# A nanobody against a cyanovirin-N domain

A tryptophan set in a surface loop is the most distinctive residue of this site on a cyanovirin-N domain-containing protein from *Mortierella* sp. NVP85. Its broad indole ring offers both a face for packing and a hydrogen-bond donor. All structures and outcomes here were computed, and no affinity was measured.

Target: MSFQLSSTDIHLVDGHILTASCEGGGGWHHATLDLNDFLGNKDGVFDVHSANFSHTAESVSIIVSQDKVTLVASLRKWDGSLNPTQHLDLSKYIVNDSGALRSVVYASPTGSAAALLGRVLRVHDPPSA

Starting nanobody: QVQLVESGGGLVQAEGSLRLSCLVSGDVSINGYLGWYRQAPGKQREFVARIDSDGHTEYADSVRGRFTISKDNSKKTLYLQMGSLQPEDTAVYYCRLIGRGDYWGQGTQVTVSS

Predicted starting complex, target first:
């Protein structure tokens, strides 16, 4: 996994939209991925296979290096308190698929398991807005 | 400016049903944590039900199977469907939104007569 090695200008827009220029097909492509589509906050800790993390997060940023891309945020807990400075390595869950950013989220037994396998690029579920 | 306003409380006989609503207004998403809490006279406020940011629900053991929490994003409204009500469910019910802030409603009274 290591989408950062084939991508440049990696940054967040609005605290939840991962944006980059990604190499693919002999060229470079503007790519976005809404992290709210697969990342959540479970009682103050990042949770993949979830959603809408940014709605309970503060001070959201990323740190980009050759080794990884780290999402950093303070996350609200179920009691309302803020769990500061949580980290998630995005390079474990995101690939550059021929110039497009894609999440790789392994199936959960509780629902859209088939939709979460490597082909889940919202074929039947277009992005909001 | 975020406000939470509960409605739908009242007097109901045991084994009856009520549906509570919580209208959320202001510049806030309801994709945070949304929940219901209750406080009976002389008791501490207790958790009833929660919807997490991804739509998963949790319930207190005392209401599991009888109450259903849900929301309607288009109306910015949280619901609590209460069935098989017992006198022990008598309380003031509060909605709560945990997002970028922590917000409470003013409560609605539910009274279950035997």
């Amino acid at each position: 996994m290591s989408f950062q090695l084939s991508s440049t200008d990696i940054h967040l827009v609005d605290g939840h939209i991962l944006t980059a220029s990604c190499e693919g097909g002999g060229g470079w492509h503007h790519a976005t991925l809404d992290l709210n589509d697969f990342l959540g906050n479970k009682d103050g800790v990042f949770d993949v296979h979830s959603a809408n993390f940014s709605h309970t997060a503060e001070s959201v940023s990323i740190i980009v290096s050759q080794d990884k891309v780290t999402l950093v945020a303070s996350l609200r807990k179920w009691d309302g308190s803020l769990n500061p400075t949580q980290h998630l390595d995005l390079s474990k869950y995101i690939v550059n698929d021929s110039g497009a950013l894609r999440s790789v989220v392994y199936a959960s037994p509780t629902g859209s398991a088939a939709a979460l396998l490597g082909r889940v690029l919202r074929v039947h579920d277009p992005p909001s807005a | 400016q975020v406000q939470l306003v509960e409605s739908g409380g009242g007097l109901v006989q045991a084994e009856g049903s009520l549906r509570l609503s919580c209208l959320v207004s202001g510049d806030v998403s309801i994709n945070g944590y949304l929940g219901w809490y209750r406080q009976a006279p002389g008791k501490q406020r207790e958790f009833v039900a929660r919807i997490d940011s991804d739509g998963h629900t949790e319930y207190a053991d005392s209401v599991r199977g009888r109450f259903t929490i849900s929301k309607d994003n288009s109306k910015k409204t949280l619901y609590l469907q209460m069935g098989s009500l017992q006198p022990e469910d008598t309380a003031v019910y509060y909605c709560r939104l945990i997002g970028r802030g922590d917000y409470w409603g003013q409560g609605t009274q539910v009274t279950v007569s035997s």

Numbering is sequential along each chain, without an antibody numbering scheme. Every change was made in the binder, and each variant was built on the running best and compared with it.

## 1. Positions 54 and 96

Changing aspartate 54 to glutamate and arginine 96 to glycine lowered predicted affinity sharply. Asp54, in CDR2, had hydrogen-bonded to target Ser50, while Arg96, in CDR3, had bonded to the backbone of target Asp79. Glycine cannot replace that long donor, but without a reliable pose neither change could be singled out.

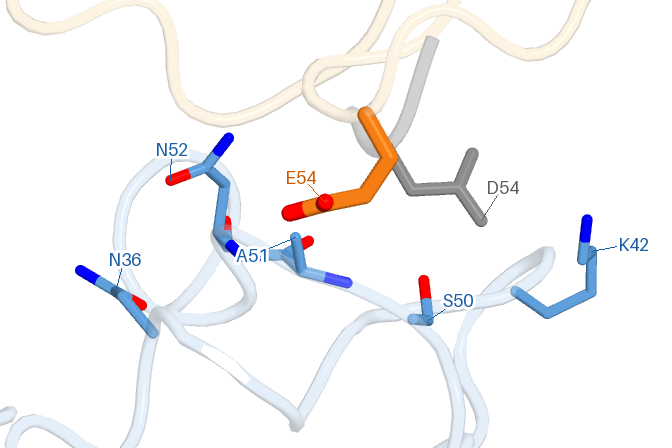
Aspartate 54 to glutamate, overlaid on the earlier pose near target Ser50 and Ala51, with the old side chain gray, the new orange and target residues blue. Only one of the repeated predictions is pictured each time, with dashes for its possible hydrogen bonds; only those that persist from model to model count as bonds in the text.

## 2. Positions 50 and 102

With arginine 50 to tryptophan and aspartate 102 to asparagine, predicted affinity was much lower. Arg50, in CDR2, had packed against target Trp78, whereas Asp102 only grazed the target. A rigid indole may fit poorly where a flexible cation lay, though no dependable pose emerged.

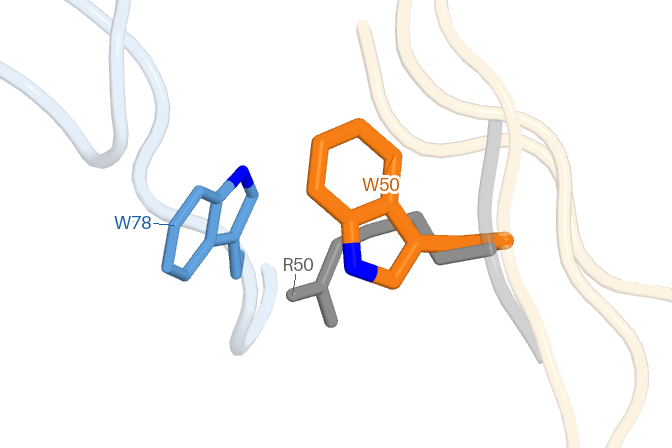
Arginine 50 to tryptophan, overlaid on the earlier pose with target Trp78.

## 3. Positions 32 and 33

Glycine 32 to alanine and tyrosine 33 to phenylalanine, both in CDR1, gave higher predicted affinity and became the running best. Tyr33 had hydrogen-bonded to target Asn41, Asp43 and Arg76. Phe33 gave up those bonds, kept the packing against target Asn41, Thr56, Lys77 and Trp78, and added packing on Arg76. Position 32 remained peripheral. The ring apparently mattered more than its hydroxyl, although the pair shared the credit.

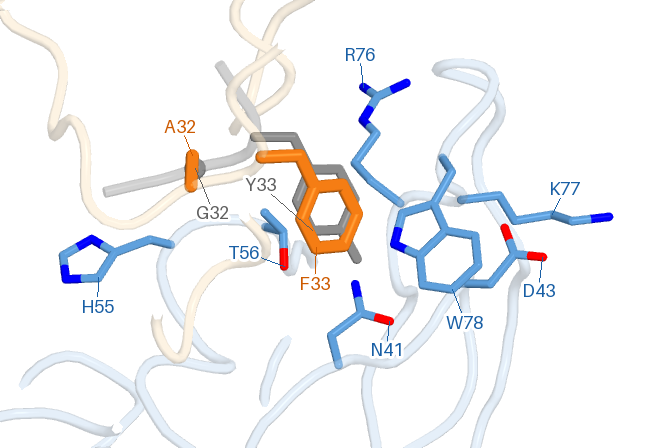
Tyrosine 33 to phenylalanine and glycine 32 to alanine, with target Asn41, Thr56, Arg76 and Trp78.

## 4. Positions 33 and 54

Predicted affinity fell steeply with phenylalanine 33 to valine and aspartate 54 to glutamate. The complex could not be placed with confidence. Valine is probably too short to span the ring's partners, and the longer acid may have disturbed Asp54's bond to target Ser50 and its salt bridge to target Lys42, present in the running best.

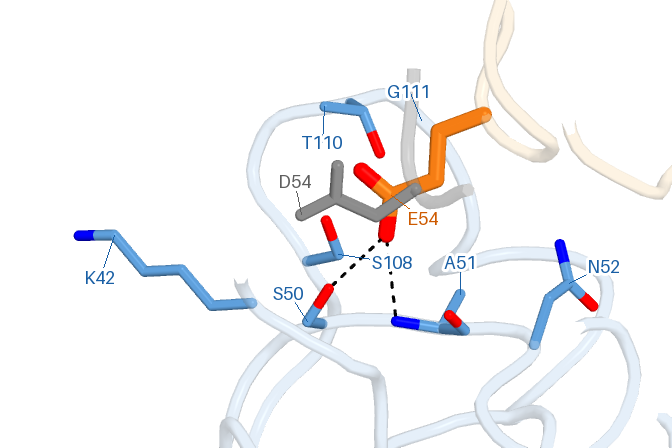
Aspartate 54 to glutamate, with target Lys42, Ser50 and Ala51.

## 5. Positions 33 and 54

Phenylalanine 33 to threonine, paired with aspartate 54 to alanine, also left predicted affinity far lower. Thr33 merely brushed target Thr56 and Trp78, and Ala54 lost the acid's polar bonds. Binder Asp52 lost its salt bridge to target Lys42 too. Shortening both side chains seemed to withdraw support from two parts of the site at once.

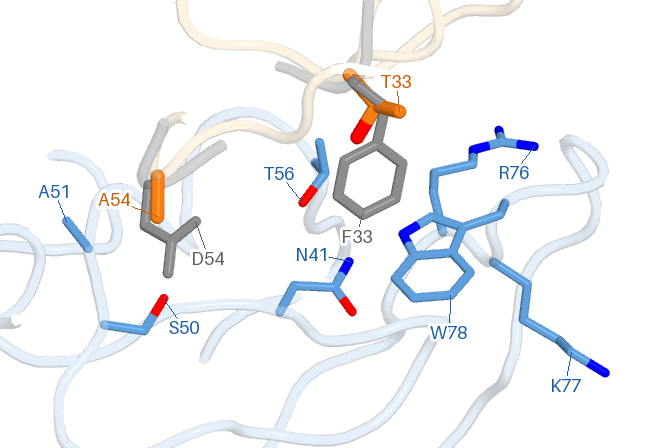
Aspartate 54 to alanine and phenylalanine 33 to threonine, with target Ser50, Ala51, Thr56 and Trp78.

## 6. Positions 28 and 53

Valine 28 to isoleucine and serine 53 to threonine raised predicted affinity, and both were carried forward. Position 28 made no lasting target contact either way. Thr53 preserved serine's hydrogen bonds to target Ala51 and Asn52 and added packing on the latter, while binder Arg96 gained a bond to the backbone of target Trp78. Threonine plausibly helped by adding a methyl group without sacrificing the hydroxyl.

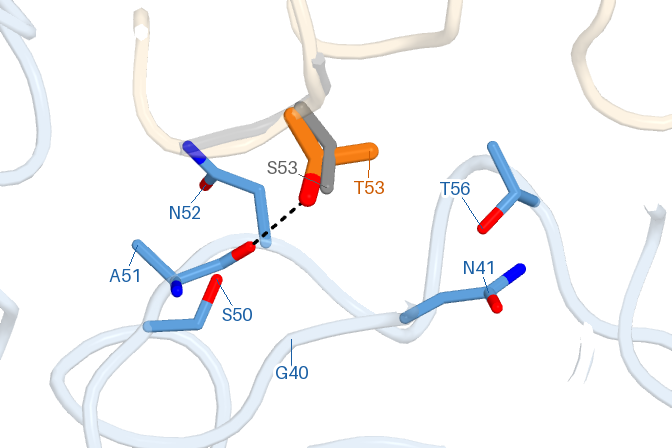
Serine 53 to threonine, with target Ala51 and Asn52.

## 7. Positions 34 and 52

The variant with leucine 34 to alanine and aspartate 52 to glutamate had lower predicted affinity. Glu52 retained the salt bridge to target Lys42 but stopped packing on it, and position 34 lost its light touch on target Trp78. Binder Arg96 and Arg100 each lost a hydrogen bond. Leu34 points into the core of a typical nanobody, so trimming it may have loosened the loops.

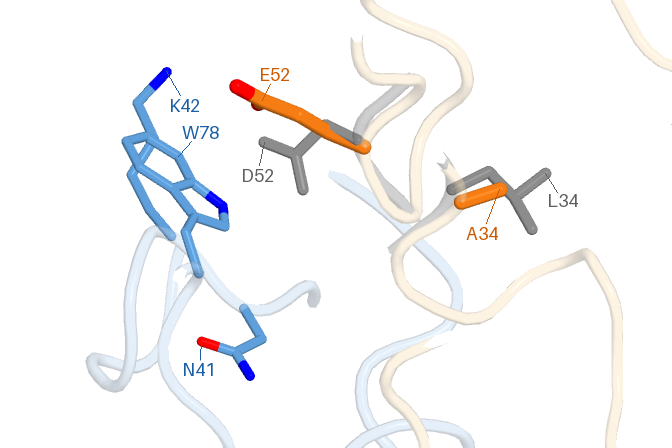
Aspartate 52 to glutamate and leucine 34 to alanine, with target Lys42 and Trp78.

## 8. Positions 33 and 50

A large drop in predicted affinity followed phenylalanine 33 to methionine and arginine 50 to leucine. Both original residues had packed on target Trp78, and the variant had no trustworthy pose. Hydrophobicity alone appeared insufficient to replace a flat ring and a cation beside the indole.

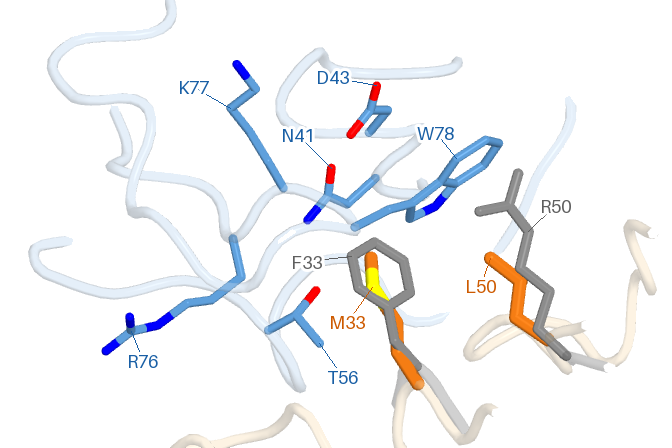
Phenylalanine 33 to methionine and arginine 50 to leucine, with target Asn41, Thr56 and Trp78.

## 9. Positions 51 and 99

Isoleucine 51 to lysine and glycine 99 to tyrosine made predicted affinity much lower. Tyr99 gained packing on target His55, and other contacts formed, but three packing contacts from CDR1 disappeared, including that of Phe33 with target Asn41. Lys51 had no steady target partner. Charge at a normally buried position, or new bulk in CDR3, may have displaced the loops.

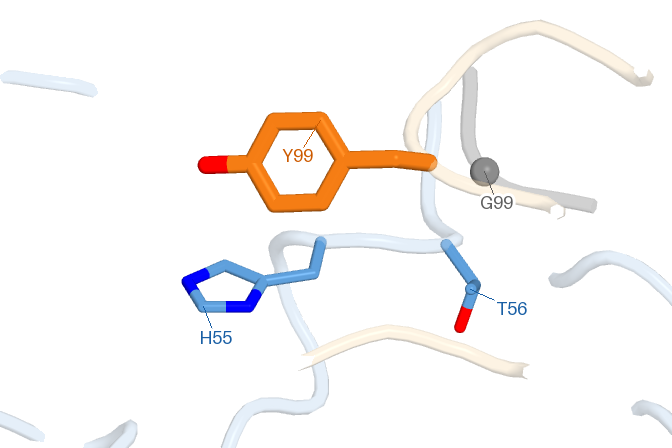
Glycine 99 to tyrosine, with target His55 and Thr56.

## 10. Positions 50 and 53

For arginine 50 to serine with threonine 53 to valine, predicted affinity was again far lower. No convincing pose was found. Serine lacks arginine's reach toward target Trp78, and valine mimics threonine's shape but has no hydroxyl for the backbone of target Ala51. Either loss could have been responsible.

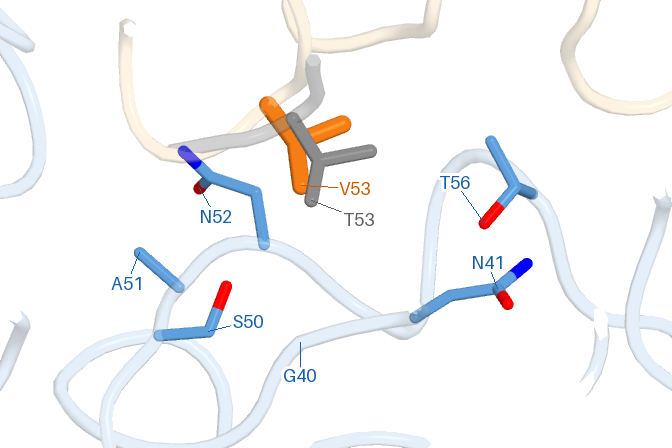
Threonine 53 to valine, overlaid on the earlier pose near target Ala51 and Asn52.

## 11. Positions 52 and 58

Predicted affinity was higher with aspartate 52 to asparagine and glutamate 58 to histidine, making this the running best. Binder Asn52 exchanged the salt bridge to target Lys42, and the acid's packing, for a hydrogen bond to target Trp78. Position 58 made no persistent contact before or after. The salt bridge was apparently dispensable, and removing two negative charges may have helped, but the contacts did not settle the cause.

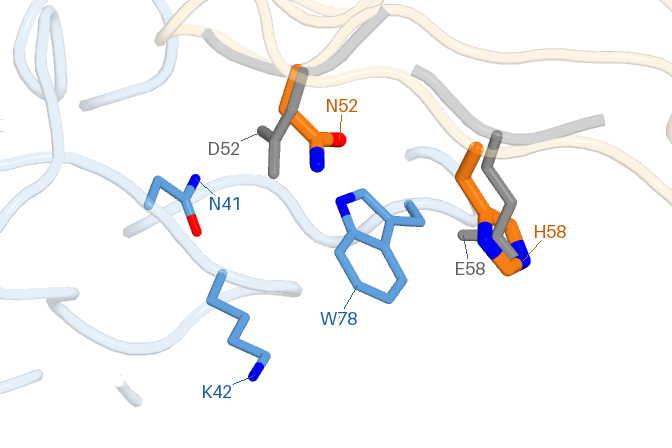
Aspartate 52 to asparagine and glutamate 58 to histidine, with target Lys42 and Trp78.

## 12. Positions 33 and 50

Combining phenylalanine 33 to leucine with arginine 50 to tryptophan greatly lowered predicted affinity. The pose became uncertain. As in variant 8, both residues packing on target Trp78 had been replaced, and a new ring at 50 seemingly could not compensate for losing the ring at 33 and the cation.

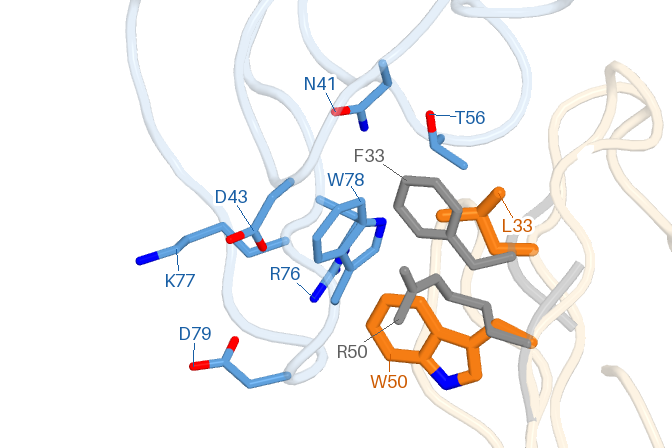
Phenylalanine 33 to leucine and arginine 50 to tryptophan, overlaid on the earlier pose near target Thr56 and Trp78.

## 13. Positions 50 and 55

Arginine 50 to lysine and glycine 55 to arginine yielded lower predicted affinity. Lys50 still packed on target Trp78, but binder Asn52 traded its hydrogen bond there for packing. Arg55, like the glycine, scarcely reached target Thr110. The fall was smaller than with other replacements at 50, consistent with a preference for a long cation, though the accompanying changes differed.

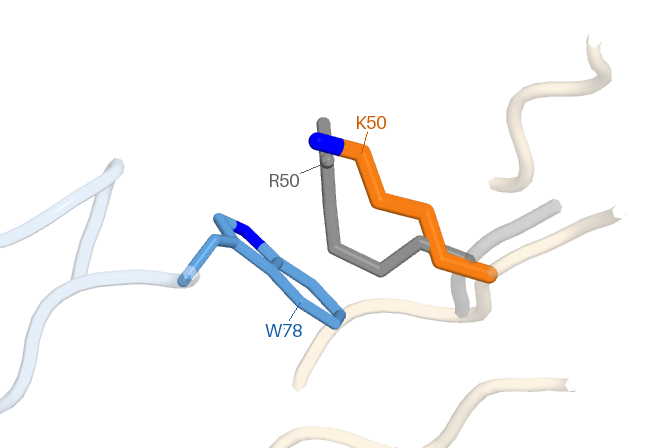
Arginine 50 to lysine, with target Trp78.

## 14. Positions 29 and 98

Serine 29 to tyrosine and isoleucine 98 to leucine brought predicted affinity down. Tyr29 packed on target His55, as serine had. Leu98 kept target Arg76 and Trp78 but lost Gly80, while binder Phe33 lost its packing on Arg76 and binder Asn52 its bond to Trp78. Despite new contacts elsewhere, the altered branching may have fitted less well.

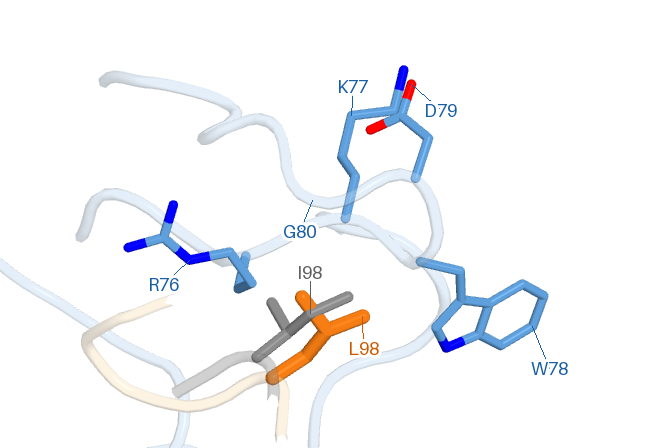
Isoleucine 98 to leucine, with target Arg76, Trp78 and Gly80.

## 15. Positions 31 and 33

With asparagine 31 to threonine and phenylalanine 33 to histidine, predicted affinity was far lower. Position 31 shifted its packing from target Asn52 to His55, which binder Ser29 no longer packed on. His33 hydrogen-bonded to target Asn41 but lost packing there and on Arg76. A smaller, polar ring probably filled this space less effectively.

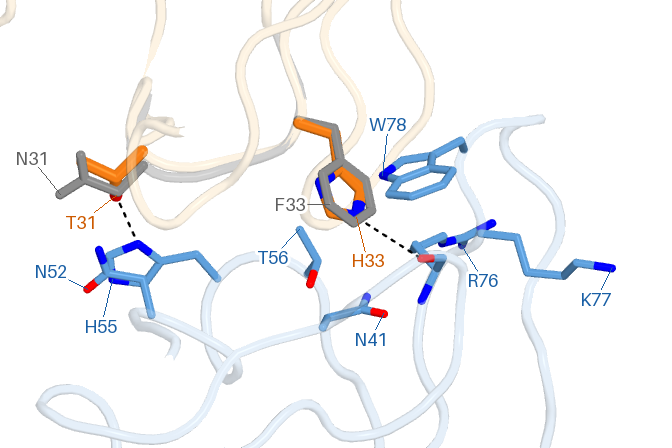
Phenylalanine 33 to histidine and asparagine 31 to threonine, with target Asn41, Asn52, His55 and Arg76.

## What the target wants

Variant 11 was the best overall, with a confidently modelled interface and much higher predicted affinity than the start. It carried Ile28, Ala32, Phe33, Asn52, Thr53 and His58.

Final nanobody: QVQLVESGGGLVQAEGSLRLSCLVSGDISINAFLGWYRQAPGKQREFVARINTDGHTHYADSVRGRFTISKDNSKKTLYLQMGSLQPEDTAVYYCRLIGRGDYWGQGTQVTVSS

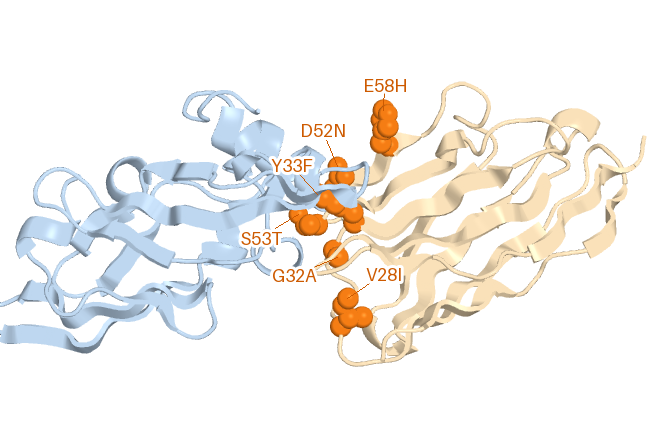
The final complex, target pale blue and binder pale orange, with side chains that differ from the start as orange spheres.

Because changes came in pairs, preferences at single positions remain inferences. The predictions favor surrounding target Trp78 with a phenyl ring at binder position 33, arginine at 50, a small hydrogen-bonding amide at 52 and isoleucine at 98. Along target Ser50 to Asn52, they favor threonine at 53 and the short aspartate at 54, despite nearby target Asp47. Binder Ser29, Asn31, His56, Arg96 and the backbone of Arg100 complete the modelled interface.

The predictions argue against aliphatic or small polar residues at 33, uncharged residues at 50, and lengthening the acids at 52 or 54. They also counsel caution about disturbing the likely core residues at 34 and 51 or adding bulk at 99. Close packing around the target's tryptophan appears to matter more than keeping every hydrogen bond or salt bridge.